Student: The target is the protein with UniProt accession A8XHQ1: MVQIWQMEPYPCGDPRLPHHLFPPKKITPDELSKRTGTLYWKLDTLDQVALAKRLTTLKLEHNFKKEDIFTLDAETTANFDDKIEELFEESSVPFEQARMIIEGSAYYDVEDKNGQWVRIFCEYGDLILIPSNTCFRFTTTPKNFVKMRRFYKEEEGN

The starting design is an 87-residue minibinder: SKTWRIEIVIEFDSPLEALYKAEYFIAALAMLARKHGITIRVDIETTENGKVRYTWEIEGVSEEVAREIAELLREFFPDAKVTIRKE

Here is the predicted structure of the unmutated complex.
Amino acid sequence: MVQIWQMEPYPCGDPRLPHHLFPPKKITPDELSKRTGTLYWKLDTLDQVALAKRLTTLKLEHNFKKEDIFTLDAETTANFDDKIEELFEESSVPFEQARMIIEGSAYYDVEDKNGQWVRIFCEYGDLILIPSNTCFRFTTTPKNFVKMRRFYKEEEGN
Amino acid sequence: SKTWRIEIVIEFDSPLEALYKAEYFIAALAMLARKHGITIRVDIETTENGKVRYTWEIEGVSEEVAREIAELLREFFPDAKVTIRKE
Repeated sequence: MVQIWQMEPYPCGDPRLPHHLFPPKKITPDELSKRTGTLYWKLDTLDQVALAKRLTTLKLEHNFKKEDIFTLDAETTANFDDKIEELFEESSVPFEQARMIIEGSAYYDVEDKNGQWVRIFCEYGDLILIPSNTCFRFTTTPKNFVKMRRFYKEEEGN
Repeated sequence: SKTWRIEIVIEFDSPLEALYKAEYFIAALAMLARKHGITIRVDIETTENGKVRYTWEIEGVSEEVAREIAELLREFFPDAKVTIRKE
């Protein structure tokens, strides 16, 4: 079961710590979707046919025409501290995007319509889709390592 | 230090074939890239003839990793057009 929780309202210190409420308030994927529009799937990485079919369907349904493999690793990534700070800045874009964790772990935070933040603990096999115009931010866990596939729509030309 | 940029262009006759076959190669590439922060970019384009073109751009690879990628290409896509450039 994917771990999703309500974030504390004023998270201080290292963003890579859990920053959950006390006691923790867990959130289901259905609640995540209703509050933020963010969708979640657990992909079966042991079944390559099912995985390929799921990813093919995702790309066709959402017209994702760009993707990359993004790695963030404190041991090998140049300027890791600067990059992790930049990625944690709140961002919002006018198009949907998806992220699939293929190694390591990361946190994706998503703001709901009441201005409250939900933290998604993303691990191997987790796929999320963040809708357009949704505020989000990203960090690793204290392990400082994640590899993921990022999916984008083709940019609209002028 | 010296790094390599590899551009791999493959055309498939159908969208379903393209996406299915490509996913196995991408999974293998992800395993190779895990330790070194290697940048892989993928563009997917439907041509005017209804074919689907994958373009992979792989940067920041050592000669050893570049050789391993070439071997994977031979297994998955023996007819692929591959351009290799040292940066």

Where do they meet?

Tutor: Every structure and outcome here is predicted, with no measurements involved. The binder's first helix lies against a helix and sheet of the target. Its second strand pairs with the target's sheet through backbone hydrogen bonds, linking binder Ile40, Val42 and Ile44 to target Ile69, Glu67 and Lys65.

Student: The first candidate changes binder alanine 33 to tyrosine and isoleucine 40 to leucine. Ala33, on the helix, grazes target Lys147; Ile40 pairs with target Ile69.

Tutor: The pair is predicted to be tolerated, without gain, so the start stays. Leu40 keeps the pairing and adds packing against target Ile69, while Tyr33 still only grazes Lys147.

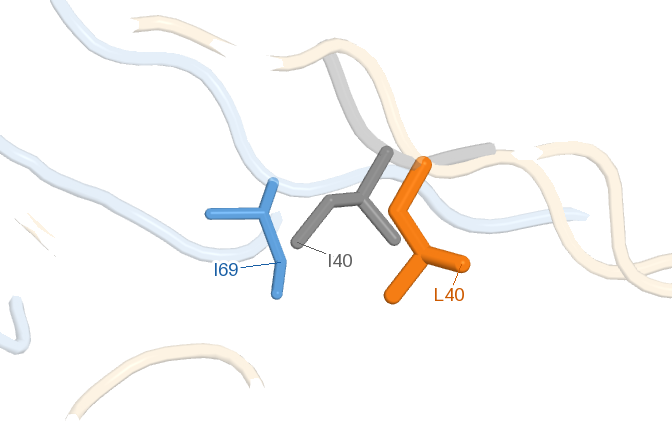
Isoleucine 40 to leucine beside target Ile69, with the old side chain gray, the new orange and target residues blue. In every panel, a dashed line is a polar contact in that particular model; only those that persist from model to model count as bonds in the text.

Student: What about alanine 27 to lysine with aspartate 43 to glutamine? Helix residue Ala27 brushes target Gln48; strand residue Asp43 forms a salt bridge with target Lys66.

Tutor: This ranks lower, with no reliable bound arrangement. Losing the bridge or adding a charge at 27 could be responsible.

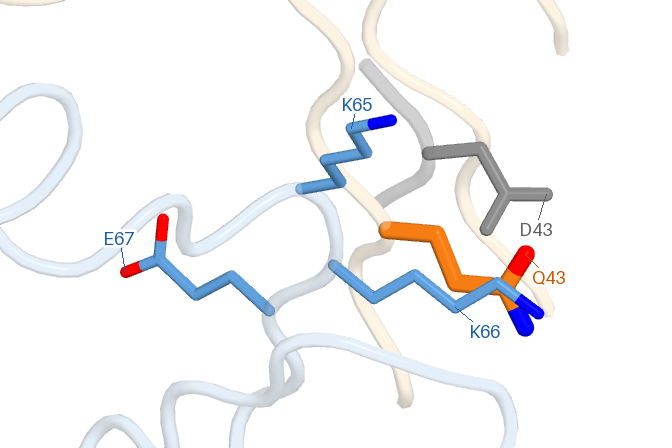
Aspartate 43 to glutamine near target Lys65, Lys66 and Glu67.

Student: And alanine 27 to isoleucine with methionine 31 to glutamate? These helix residues lightly touch target Gln48 and Lys147, respectively.

Tutor: Predicted binding is improved, making this the best design so far. Ile27 packs against target Leu51, while Glu31 has no lasting target contact. Hydrophobic packing is a plausible reason, though neither replacement is tested alone.

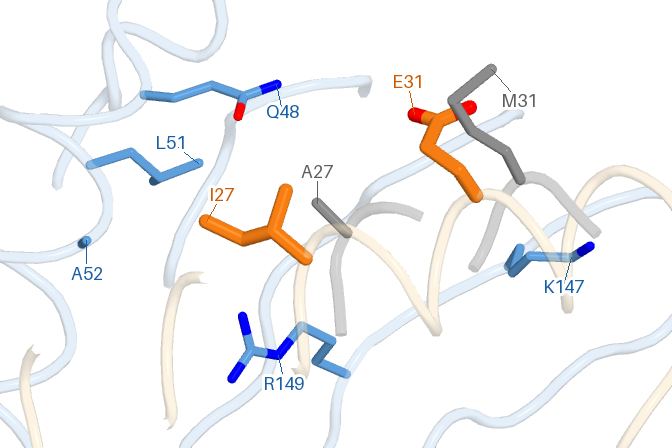
Alanine 27 to isoleucine and methionine 31 to glutamate, with target Gln48, Leu51 and Lys147.

Student: Ile27 now rests on target Leu51. What does isoleucine 27 to leucine do?

Tutor: It ranks about level, so Ile27 stays. Leucine only skims target Leu51 and Arg149, suggesting that hydrophobic character matters more than exact fit.

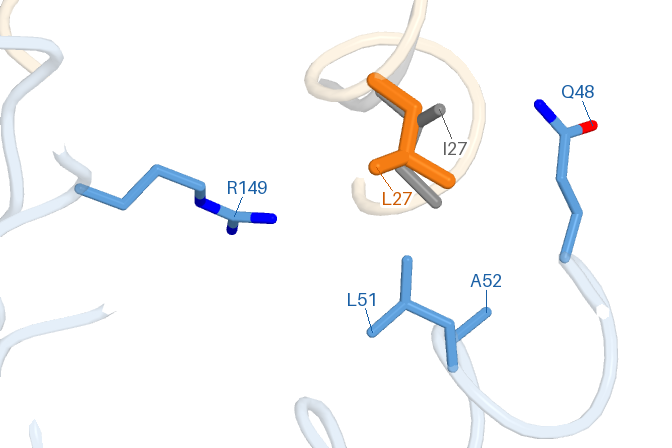
Isoleucine 27 to leucine near target Leu51 and Arg149.

Student: Binder Tyr24 lies against Gln48, Val49 and Ala52 on the target's helix. How does tyrosine 24 to asparagine fare?

Tutor: It scores far below the best design so far, and the binder's placement becomes uncertain. Polar asparagine probably suits neither this partly hydrophobic patch nor the binder's helix.

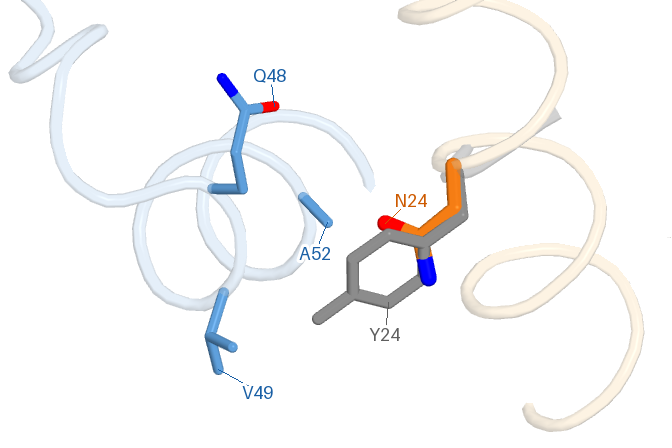
Tyrosine 24 to asparagine, with target Gln48, Val49 and Ala52.

Student: Back at the contact with target Leu51, what about isoleucine 27 to arginine?

Tutor: Predicted binding is greatly reduced. No dependable complex emerges, plausibly because a long, charged side chain is costly to bury against leucine.

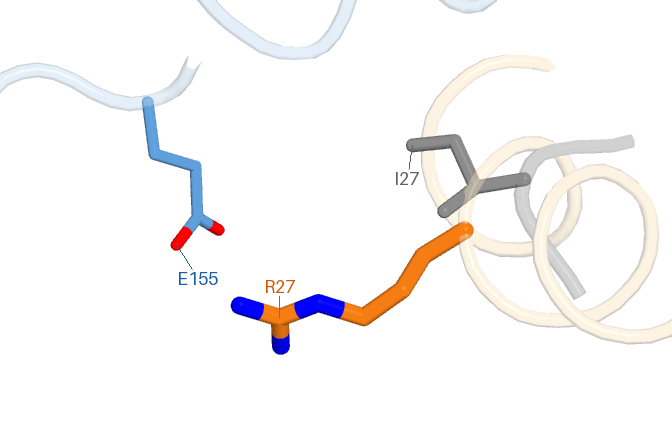
Isoleucine 27 to arginine, with target Glu155 and the old binder overlaid on the new pose.

Student: Binder Ala28, on the helix, has no consistent target contact. What happens with alanine 28 to methionine?

Tutor: The candidate ranks lower. Methionine finds no steady partner either, and the contacts do not explain the drop.

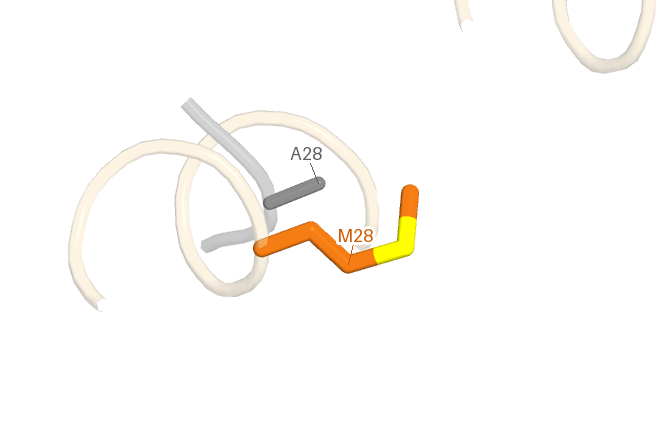
Alanine 28 to methionine, with no target residue close enough to draw.

Student: And alanine 28 to lysine, at that same unengaged position?

Tutor: This ranks higher and becomes the best design so far. Lys28 hydrogen-bonds to target Gln48. Methionine is also long, so the likely advantage is lysine's polar tip.

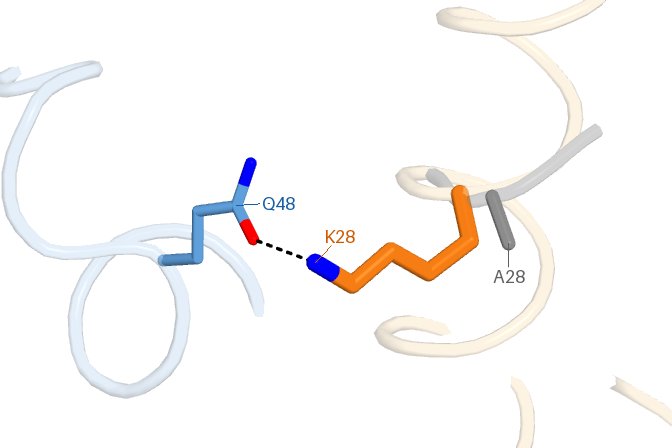
Alanine 28 to lysine beside target Gln48.

Student: Binder helix residue Ala30 just reaches Ile69 and Ile102 on the target's sheet. What about alanine 30 to leucine?

Tutor: The replacement is predicted to be damaging. Leucine does pack against both isoleucines, but accommodating its bulk may shift the helix unfavorably.

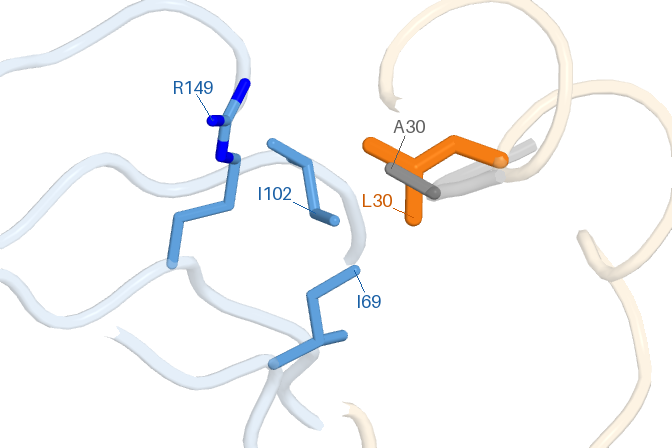
Alanine 30 to leucine among target Ile69, Ile102 and Arg149.

Student: Glu23, on the binder's helix, lies against target Ala52 and Leu55 and forms salt bridges with target Lys59 and Arg149. It also sits near the like charge of target Glu67. What does glutamate 23 to methionine do?

Tutor: It scores far below the best design so far, and no trustworthy placement is found. Methionine removes the possible repulsion from Glu67 but cannot form either salt bridge, which probably costs much more.

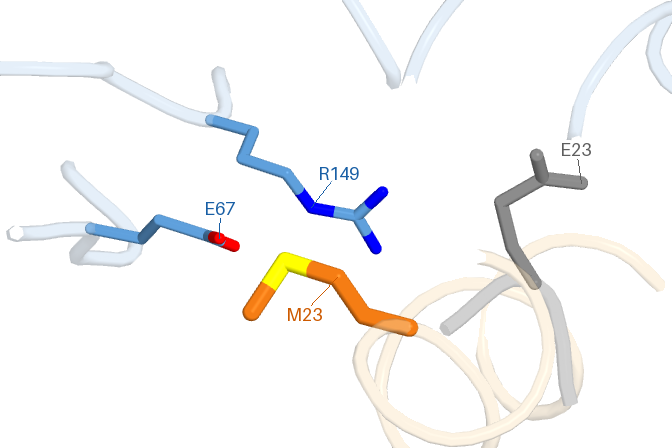
Glutamate 23 to methionine, with target Glu67 and Arg149 and the old binder overlaid on the new pose.

Student: Ala30 still lightly touches target Ile69 and Ile102. How does alanine 30 to asparagine do?

Tutor: It ranks far lower. Asn30 contacts target Ile69, and binder Ala33 loses a backbone hydrogen bond to target Lys147. Burying an amide among hydrocarbon side chains probably leaves its polar groups unsatisfied.

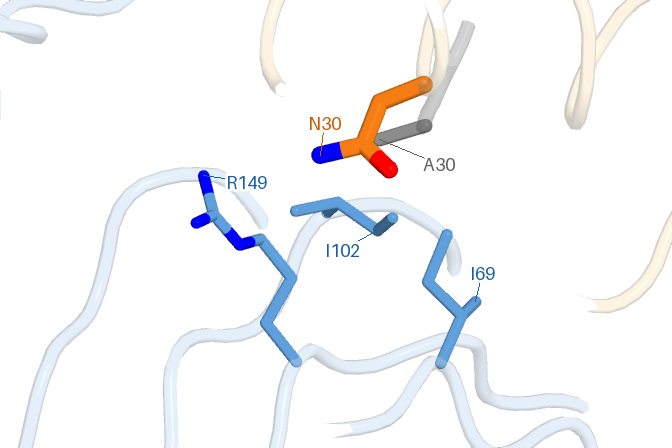
Alanine 30 to asparagine among target Ile69, Ile102 and Arg149.

Student: And alanine 30 to valine, facing those same isoleucines?

Tutor: Predicted binding is greatly improved, and this becomes the best design so far. Val30 nestles against target Ile102 and Arg149. Valine seems to fill space that alanine leaves empty, without leucine's length or asparagine's polarity.

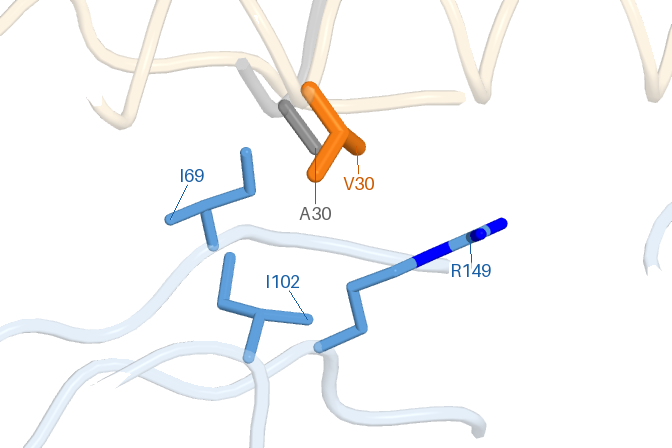
Alanine 30 to valine among target Ile69, Ile102 and Arg149.

Student: Glu23 still bridges to target Lys59 and Arg149. What about glutamate 23 to glutamine?

Tutor: That is predicted to be severely damaging, leaving the bound arrangement in doubt. Glutamine has nearly the same shape but is neutral, so together with methionine it points to the negative charge as the feature that matters.

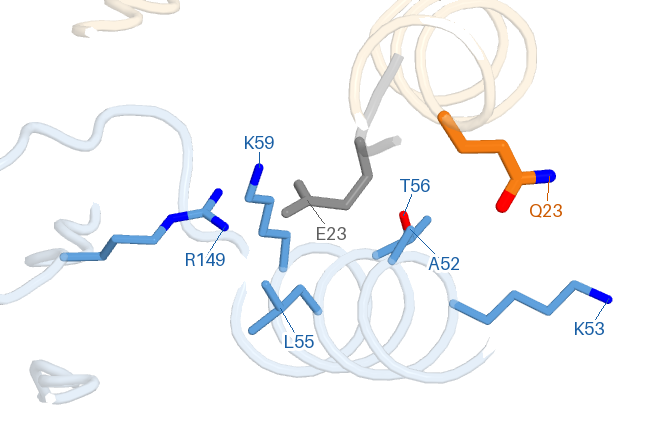
Glutamate 23 to glutamine, with target Ala52, Leu55, Lys59 and Arg149.

Student: Binder Ile26, on the helix, grazes target Lys59, Glu67 and Arg149. How does isoleucine 26 to methionine fare?

Tutor: It scores slightly above the best design so far and takes its place. Met26 lies against target Arg149, perhaps because a flexible, unbranched chain reaches it more easily.

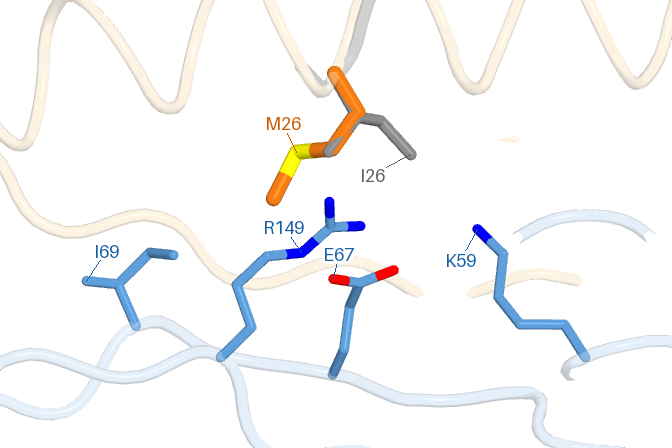
Isoleucine 26 to methionine near target Lys59, Glu67, Ile69 and Arg149.

Student: What about leucine 16 to valine with isoleucine 40 to leucine? Helix residue Leu16 brushes target Thr56 and Leu60; strand residue Ile40 pairs with target Ile69 and rests against it.

Tutor: The candidate ranks lower, so neither replacement is kept. Both new residues retain the old contacts, while packing shifts along the binder's helix and its Ala33 loses the hydrogen bond to target Lys147. The drop cannot be assigned to either replacement alone.

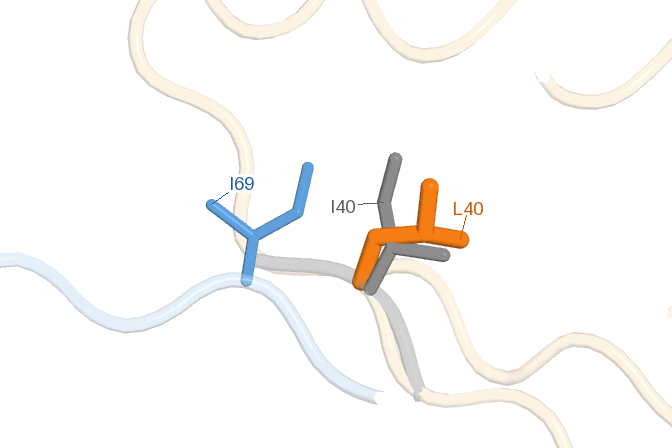
Isoleucine 40 to leucine beside target Ile69.

Student: Tyr24 now sits against target Gln48 and Val49. What does tyrosine 24 to valine do?

Tutor: Predicted binding is essentially unchanged, so Tyr24 stays. Val24 only skims target Ala52. The ring appears dispensable, which suggests that asparagine's trouble lies in its chemistry more than its size.

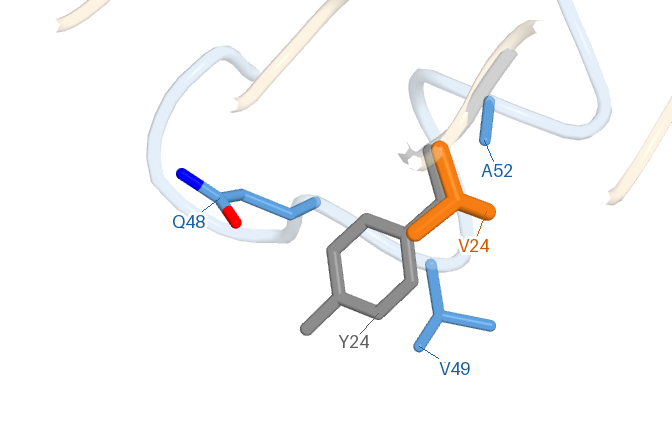
Tyrosine 24 to valine, with target Gln48, Val49 and Ala52.

Student: Which design is best overall?

Tutor: The one carrying Met26, Ile27, Lys28, Val30 and Glu31. It ranks far higher than the start, and its interface is predicted with confidence: SKTWRIEIVIEFDSPLEALYKAEYFMIKLVELARKHGITIRVDIETTENGKVRYTWEIEGVSEEVAREIAELLREFFPDAKVTIRKE

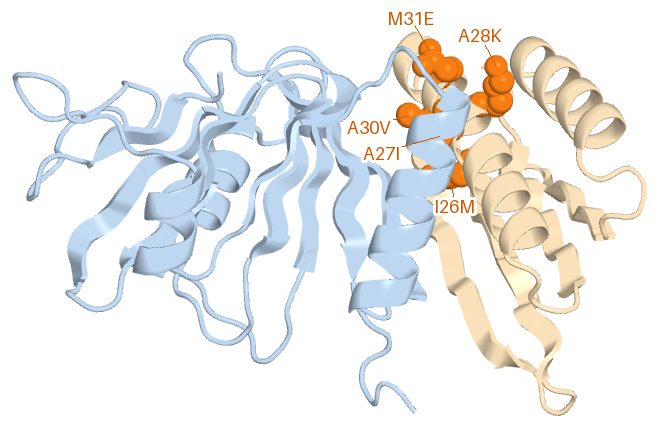
The final complex, with the target pale blue, the binder pale orange and the side chains that differ from the start as orange spheres.

Student: So what does this target want from a binder?

Tutor: The predictions favor a strand paired with target Lys65, Glu67 and Ile69, beside a helix that presents a negative charge at binder position 23 to target Lys59 and Arg149. They favor compact, hydrophobic valine at 30 against target Ile102, isoleucine or leucine at 27 near target Leu51, and lysine at 28 reaching target Gln48. Methionine at 26 helps slightly, and position 24 accepts tyrosine or valine. Binder Asp43 may be worth keeping for its bridge to target Lys66, though its effect is not isolated.

They disfavor neutral side chains at 23, asparagine at 24 or 30, arginine and possibly lysine at 27, methionine at 28, and leucine's extra bulk at 30.